# Designing a minibinder for an Ead/Ea22-like family protein

The target is an Ead/Ea22-like family protein, or possibly one domain of it.

Target sequence: MSNIDKQALREEFLNMQDHYSDPADRERQEIYIAAEELLDELEAEERRIAEHRKVLISLASVARRYLPDYDEHPEIQAADELLESAAGIKVKGE

Starting binder: MSEEIEEEKRALLEALLSFADAFLKILEIIQNRYRSQGGASPSSPEVEKELKEARKKVKTVIKELKEMLR

Predicted starting complex, target first:
């Protein structure tokens, strides 16, 4: 359910924008234009979050190189638990 | 509905921010180890450069996460 096909939604919003292209339908057309813009903003924000996560994962490999017990530190374990809880992300205990 | 999505997003951002803060503490532990072994400065400039770059990247991520939380 939460894994809705955003591309299919975008295509439907674009189809409805074309469907209501007559000036008499302008108010309804603007609703679908706004819906597409909200979807764009959601996707942009998701990409930004994913990018920050990738940076942190990449930096974890640096820390493991210099601190072999990195994964055993309570602060890292607590942060990993929060990430798994918030996003269903398995950061993996290794 | 839209409030649930914002709560999930905020929880994820706060979790990432907590991770980044913990990571800064780990970088400090690593640097303290190098300083206690090498006296006034570490013996490997490549290690210092890598740690400095990692700290800078984490601070940038923290700044951006805080902006997204506002």

All structures here are computer models, and the effects on binding are estimates that no experiment has tested.

## Contacts with the target's Leu82, Leu83 and Tyr66

With aspartate in place of binder Ala15, the first mutant scores below the starting sequence, which remains the working design. Ala15, on the binder's first helix, rests against the target's Leu82 and Leu83. The mutant cannot be placed reliably on the target, probably because burying a charge against leucines costs it water and offers no polar partner.

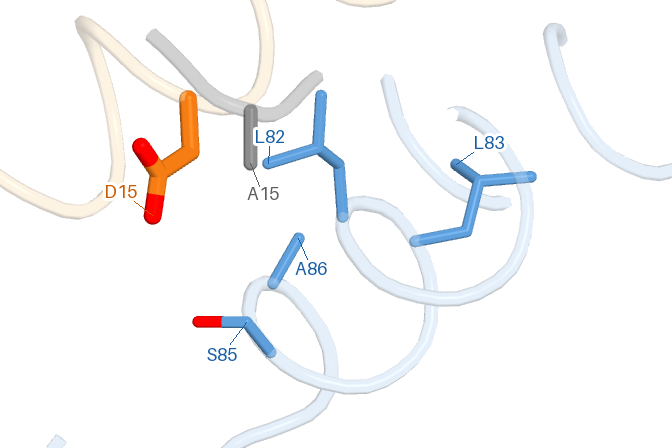
Aspartate in place of binder Ala15 near target Leu82 and Leu83, with the old side chain gray, the new one orange and target residues blue. Dashes in these pictures mark polar contacts in a single prediction; the text counts only contacts that most of the models share.

Alanine in place of Val47, on the binder's second helix, ranks higher and becomes the working design. Both side chains touch the target's Tyr66, so a methyl group seems sufficient here. Elsewhere, binder Ile29 gains contact with target Leu67, while binder Phe23 loses target Ala60. These shifts do not clearly explain the gain.

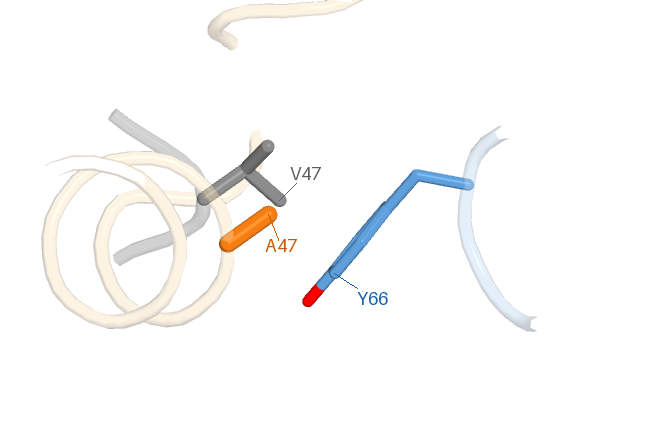
Alanine in place of binder Val47, beside target Tyr66.

Tyrosine in place of binder Leu51 is disfavored by the calculation and is dropped. Leu51 lies one helical turn from Ala47 and leans on the same target Tyr66. The mutant has no dependable modeled position, but a rigid ring may simply be too large for the space that leucine fills.

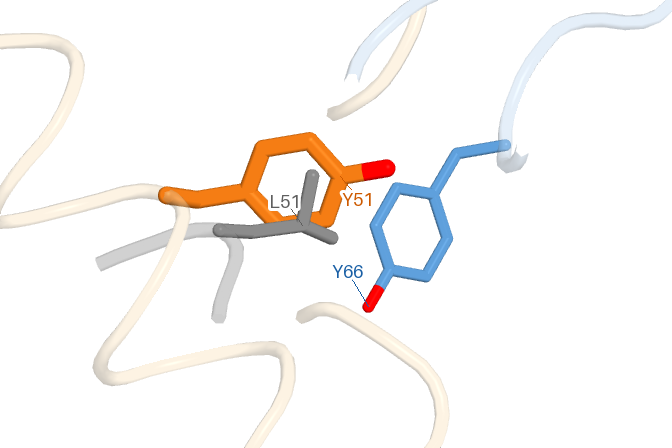
Tyrosine in place of binder Leu51, beside target Tyr66.

## Along the binder's first helix

The next mutant, with tryptophan in place of Leu13 and leucine in place of Ile26, scores far below the working design. Binder Leu13 touches target Ile49, while binder Ile26 nestles among target Leu67, Tyr70, His73 and Ile76. The model no longer settles on a trustworthy complex. Tryptophan adds bulk and leucine moves a branch point, so either could spoil a close fit.

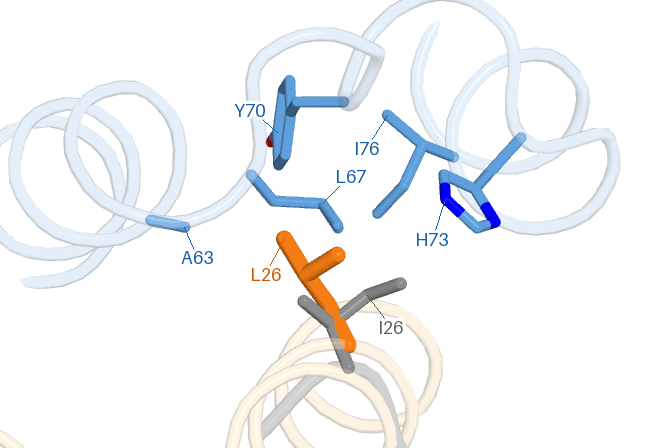
Leucine in place of binder Ile26, among target Leu67, Tyr70, His73 and Ile76.

Phenylalanine in place of Leu13, with glutamine in place of Ala22, also ranks far lower, and its placement is uncertain. Binder Ala22 sits against target Glu75, where a longer side chain may lack room. Both mutants with a ring at binder position 13 suggest crowding near target Ile49, although each carries another mutation that could be responsible.

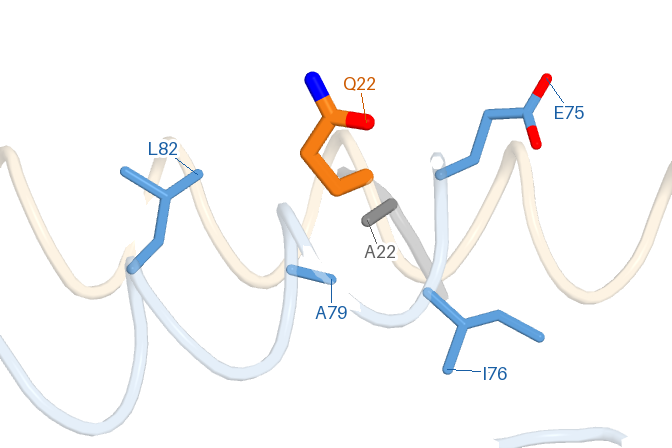
Glutamine in place of binder Ala22, near target Glu75, Ile76, Ala79 and Leu82.

## Charged residues and the neighboring hydrophobic face

The calculation strongly disfavors glutamate in place of Ala15 combined with lysine in place of Glu50. In the working design, binder Glu50 forms a salt bridge with target Arg65, hydrogen-bonds to Tyr66, and lies against Val62 and Tyr66. No convincing complex emerges for the mutant. Lysine would be expected to repel the arginine, while glutamate at binder position 15 again puts an acid beside the target's leucines.

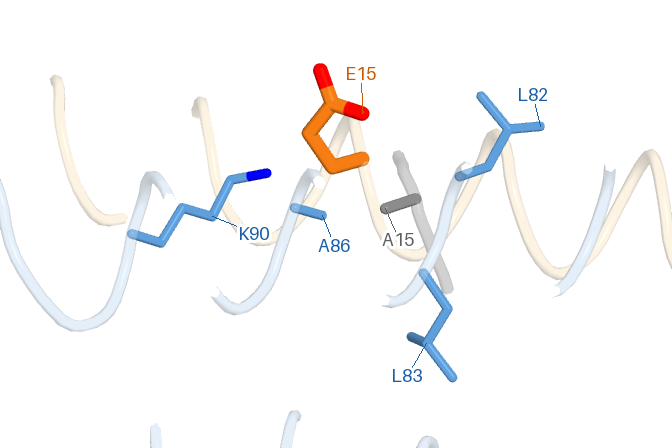
Glutamate in place of binder Ala15, near target Leu82, Leu83, Ala86 and Lys90.

A mutant with arginine in place of Lys25 and tyrosine in place of Glu64 ranks lower, leaving the working design unchanged. Binder Lys25 by now only grazes target Glu75, whereas binder Glu64 rests on target His52 and hydrogen-bonds to it. The new arrangement is too uncertain to read. Since arginine keeps the positive charge, losing the glutamate is the more tempting explanation, but neither mutation is tested alone.

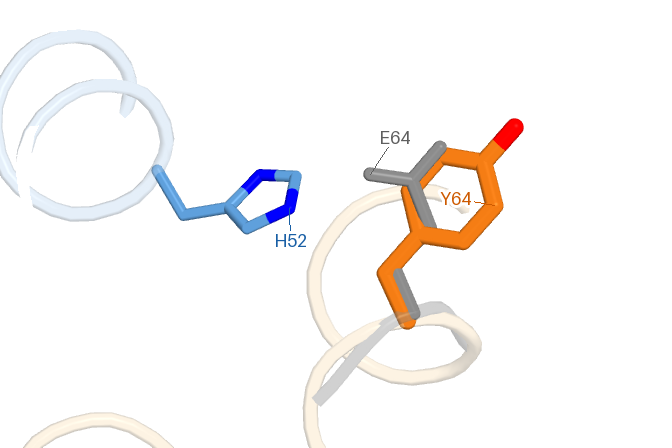
Tyrosine in place of binder Glu64, beside target His52.

Tyrosine in place of Phe19, together with methionine in place of Glu50, scores far below the working design. Binder Phe19 lies on target Leu56 and Ala79, a nonpolar patch where an added hydroxyl may be hard to satisfy. Methionine, meanwhile, cannot make a salt bridge with target Arg65. With no reliable complex to inspect, both explanations remain inferences.

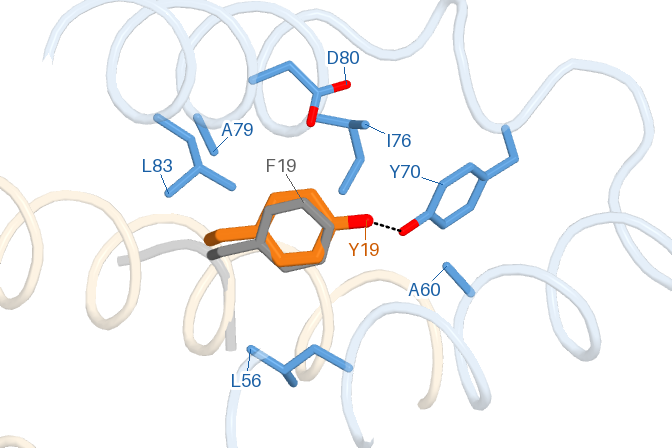
Tyrosine in place of binder Phe19, with target Leu56, Ala60, Ala79 and Leu83 among its neighbors.

## From the target's His73 to Leu56

Asparagine in place of Lys25, with tryptophan in place of Ile29, is disfavored and not carried forward. Binder Asn25 skims target Glu75, as the lysine does. Trp29 keeps the contact with target Leu67 and adds His73, while binder Phe23 and Val58 pick up target Ala60 and Leu56, respectively. However, binder Ile26 and Arg33 both lose Leu67. The large ring may win its contacts at its neighbors' expense.

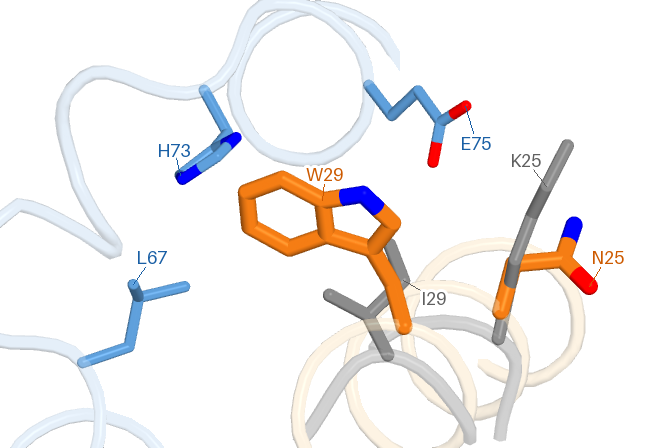
Tryptophan in place of binder Ile29 and asparagine in place of Lys25, near target Leu67, His73 and Glu75.

Isoleucine in place of Phe19 and threonine in place of Ala20 together rank far lower, with no well-defined docking. Both original binder residues touch target Leu56, and Phe19 also reaches Ala79. Isoleucine gives up the flat ring, threonine adds bulk and polarity, and both branch near the backbone, which helices tend to disfavor. Any of these could contribute.

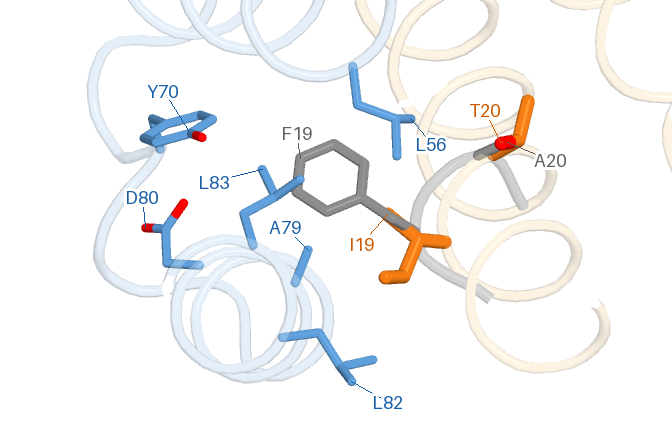
Isoleucine in place of binder Phe19 and threonine in place of Ala20, near target Leu56, Ala79 and Leu83.

On its own, histidine in place of binder Ile26 scores far below the working design. The isoleucine fits among target Leu67, Tyr70, His73 and Ile76, whereas the mutant's position cannot be predicted with assurance. A flat, polar ring presumably fills this pocket poorly. The earlier leucine mutant hints that shape matters as well as hydrophobicity, though it also changes Leu13.

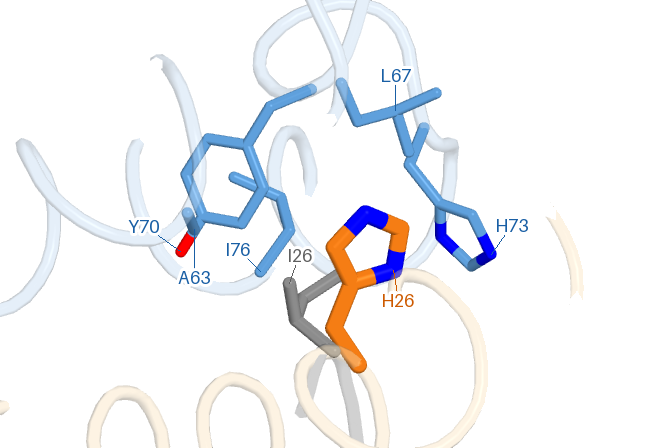
Histidine in place of binder Ile26, among target Leu67, Tyr70, His73 and Ile76.

## The binder's N-terminal end and the middle of the interface

The calculation favors asparagine in place of Lys9 with methionine in place of Leu12, and this mutant becomes the working design. Binder Asn9 still touches target Ile49 but lacks the lysine's contact and salt bridge with Glu45. Binder Met12 keeps target Ile49 and Ala87 and adds Ala86, while binder Met68 loses Ile49. The flexible methionine may suit this nonpolar surface, though the credit belongs to the pair. The salt bridge appears dispensable.

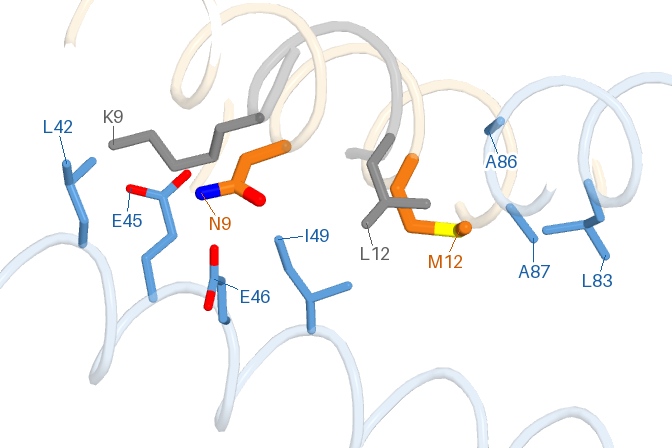
Methionine in place of binder Leu12 and asparagine in place of Lys9, near target Glu45, Ile49, Ala86 and Ala87.

Methionine in place of Ile5, with asparagine in place of Phe23, ranks far higher, and both mutations join the working design. Binder Ile5 touches target Ile4 and Leu42; Met5 keeps Leu42 and trades Ile4 for Met1, Lys6 and Leu39. Binder Asn23 exchanges the ring's contacts with target Leu59 and Ala63 for Ala60 and Tyr70, hydrogen-bonding to the tyrosine.

Nearby, binder Glu6, Asn9 and Phe19 gain target Leu42, Glu45 and Ala60, respectively. Binder Val61 loses target Val55, and binder Glu50 stops packing against Tyr66 but keeps its hydrogen bond. Wider nonpolar coverage and a well-placed polar group could both help, and their shares cannot be separated.

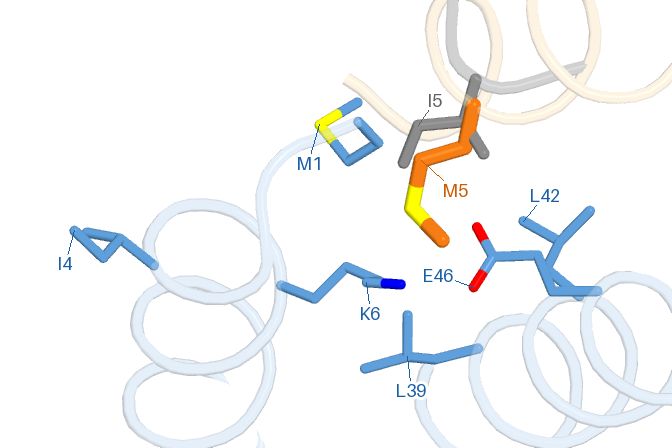
Methionine in place of binder Ile5, near target Met1, Ile4, Lys6, Leu39 and Leu42.

Phenylalanine in place of Leu27, with methionine in place of Ile29, scores about level with the working design and is not adopted. Binder Phe27 keeps target Ala63 and adds Leu59 and Val62, and Met29 settles against target His73, which the isoleucine only brushes. Yet binder Asn23 loses target Ala60, and binder Ile30 loses Ala63. The gains and losses seem to cancel.

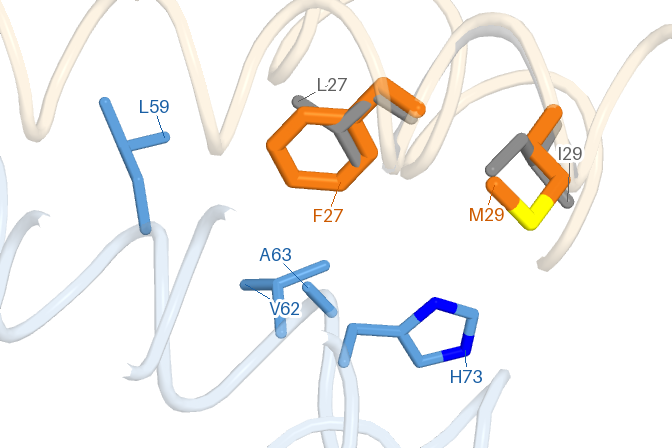
Phenylalanine in place of binder Leu27 and methionine in place of Ile29, near target Leu59, Val62, Ala63 and His73.

The ranking is essentially unchanged with asparagine in place of binder Met1 and threonine in place of Glu6, so the working design stays. The binder's Met1 hardly meets the target's Met1, and Glu6 rests on target Leu42. Neither replacement makes a lasting contact, and binder Met5 loses target Lys6. These peripheral contacts probably contribute little.

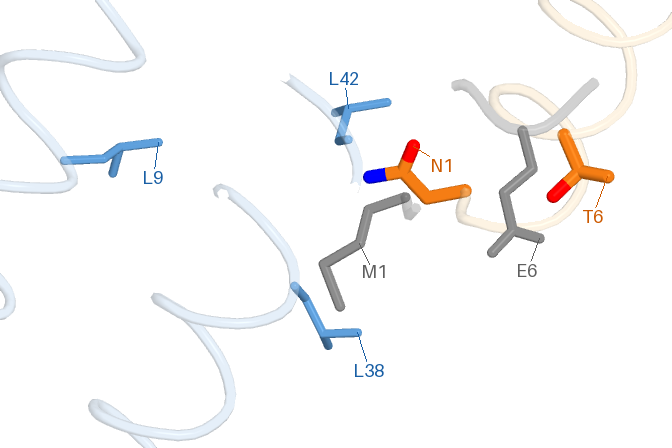
Threonine in place of binder Glu6 and asparagine in place of Met1, with target Leu9, Leu38 and Leu42.

Isoleucine in place of Leu16, with aspartate in place of Glu50, ranks lower and is set aside. Binder Ile16 keeps target Arg53 and gains Ile49 but loses Leu56 and Leu83. Binder Asp50 preserves the salt bridge to target Arg65 and the hydrogen bond to Tyr66, but loses Val62. Although binder Asn9 gains a hydrogen bond to the backbone of target Leu42, the lost nonpolar packing plausibly outweighs it.

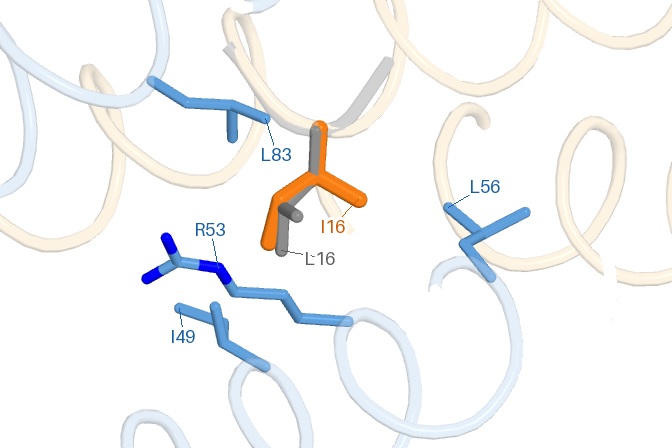
Isoleucine in place of binder Leu16, near target Ile49, Arg53, Leu56 and Leu83.

## What the target wants from a binder

The best design carries Met5, Asn9, Met12, Asn23 and Ala47. It ranks far above the start, and its interface is predicted with confidence.

Final binder: MSEEMEEENRAMLEALLSFADANLKILEIIQNRYRSQGGASPSSPEAEKELKEARKKVKTVIKELKEMLR

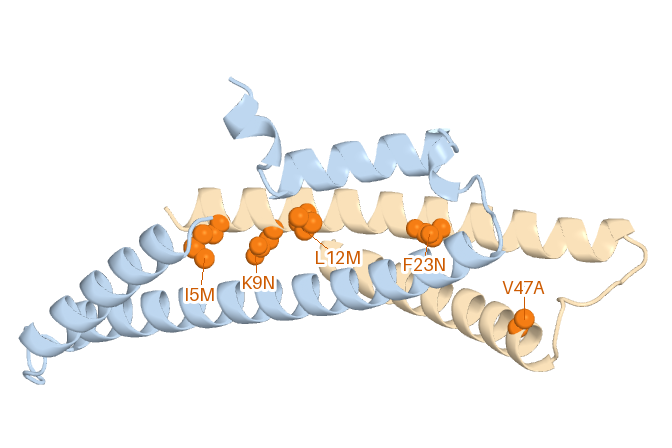
The final complex, with the target pale blue, the binder pale orange and side chains that differ from the start as orange spheres.

The predictions favor closely fitted nonpolar side chains along the binder's first helix. Leu16 and Phe19 cover the target's Leu56 and Leu83, and Ile26 fills the pocket formed by target Leu67, Tyr70, His73 and Ile76. Methionines at binder positions 5 and 12 reach toward target Leu39 and Ala86, respectively, though each is supported only as part of a pair. Small residues appear to suit binder positions 15, 20, 22 and 47, and leucine positions 13 and 51.

Polar groups are favored where the target supplies a partner: binder Asn23 with target Tyr70, Glu50 with Arg65 and Tyr66, and Glu64 with His52. At binder position 50, glutamate's length may matter along with its charge.

The clearest things to avoid, each disfavored alone, are aspartate at binder position 15, histidine at 26 and tyrosine at 51. Paired mutations also caution against rings at 13 and against replacing Leu16, Phe19 or Glu50. Extra bulk around binder positions 27 and 29 brings no predicted benefit in the pairs tried, where new contacts come with the loss of existing ones.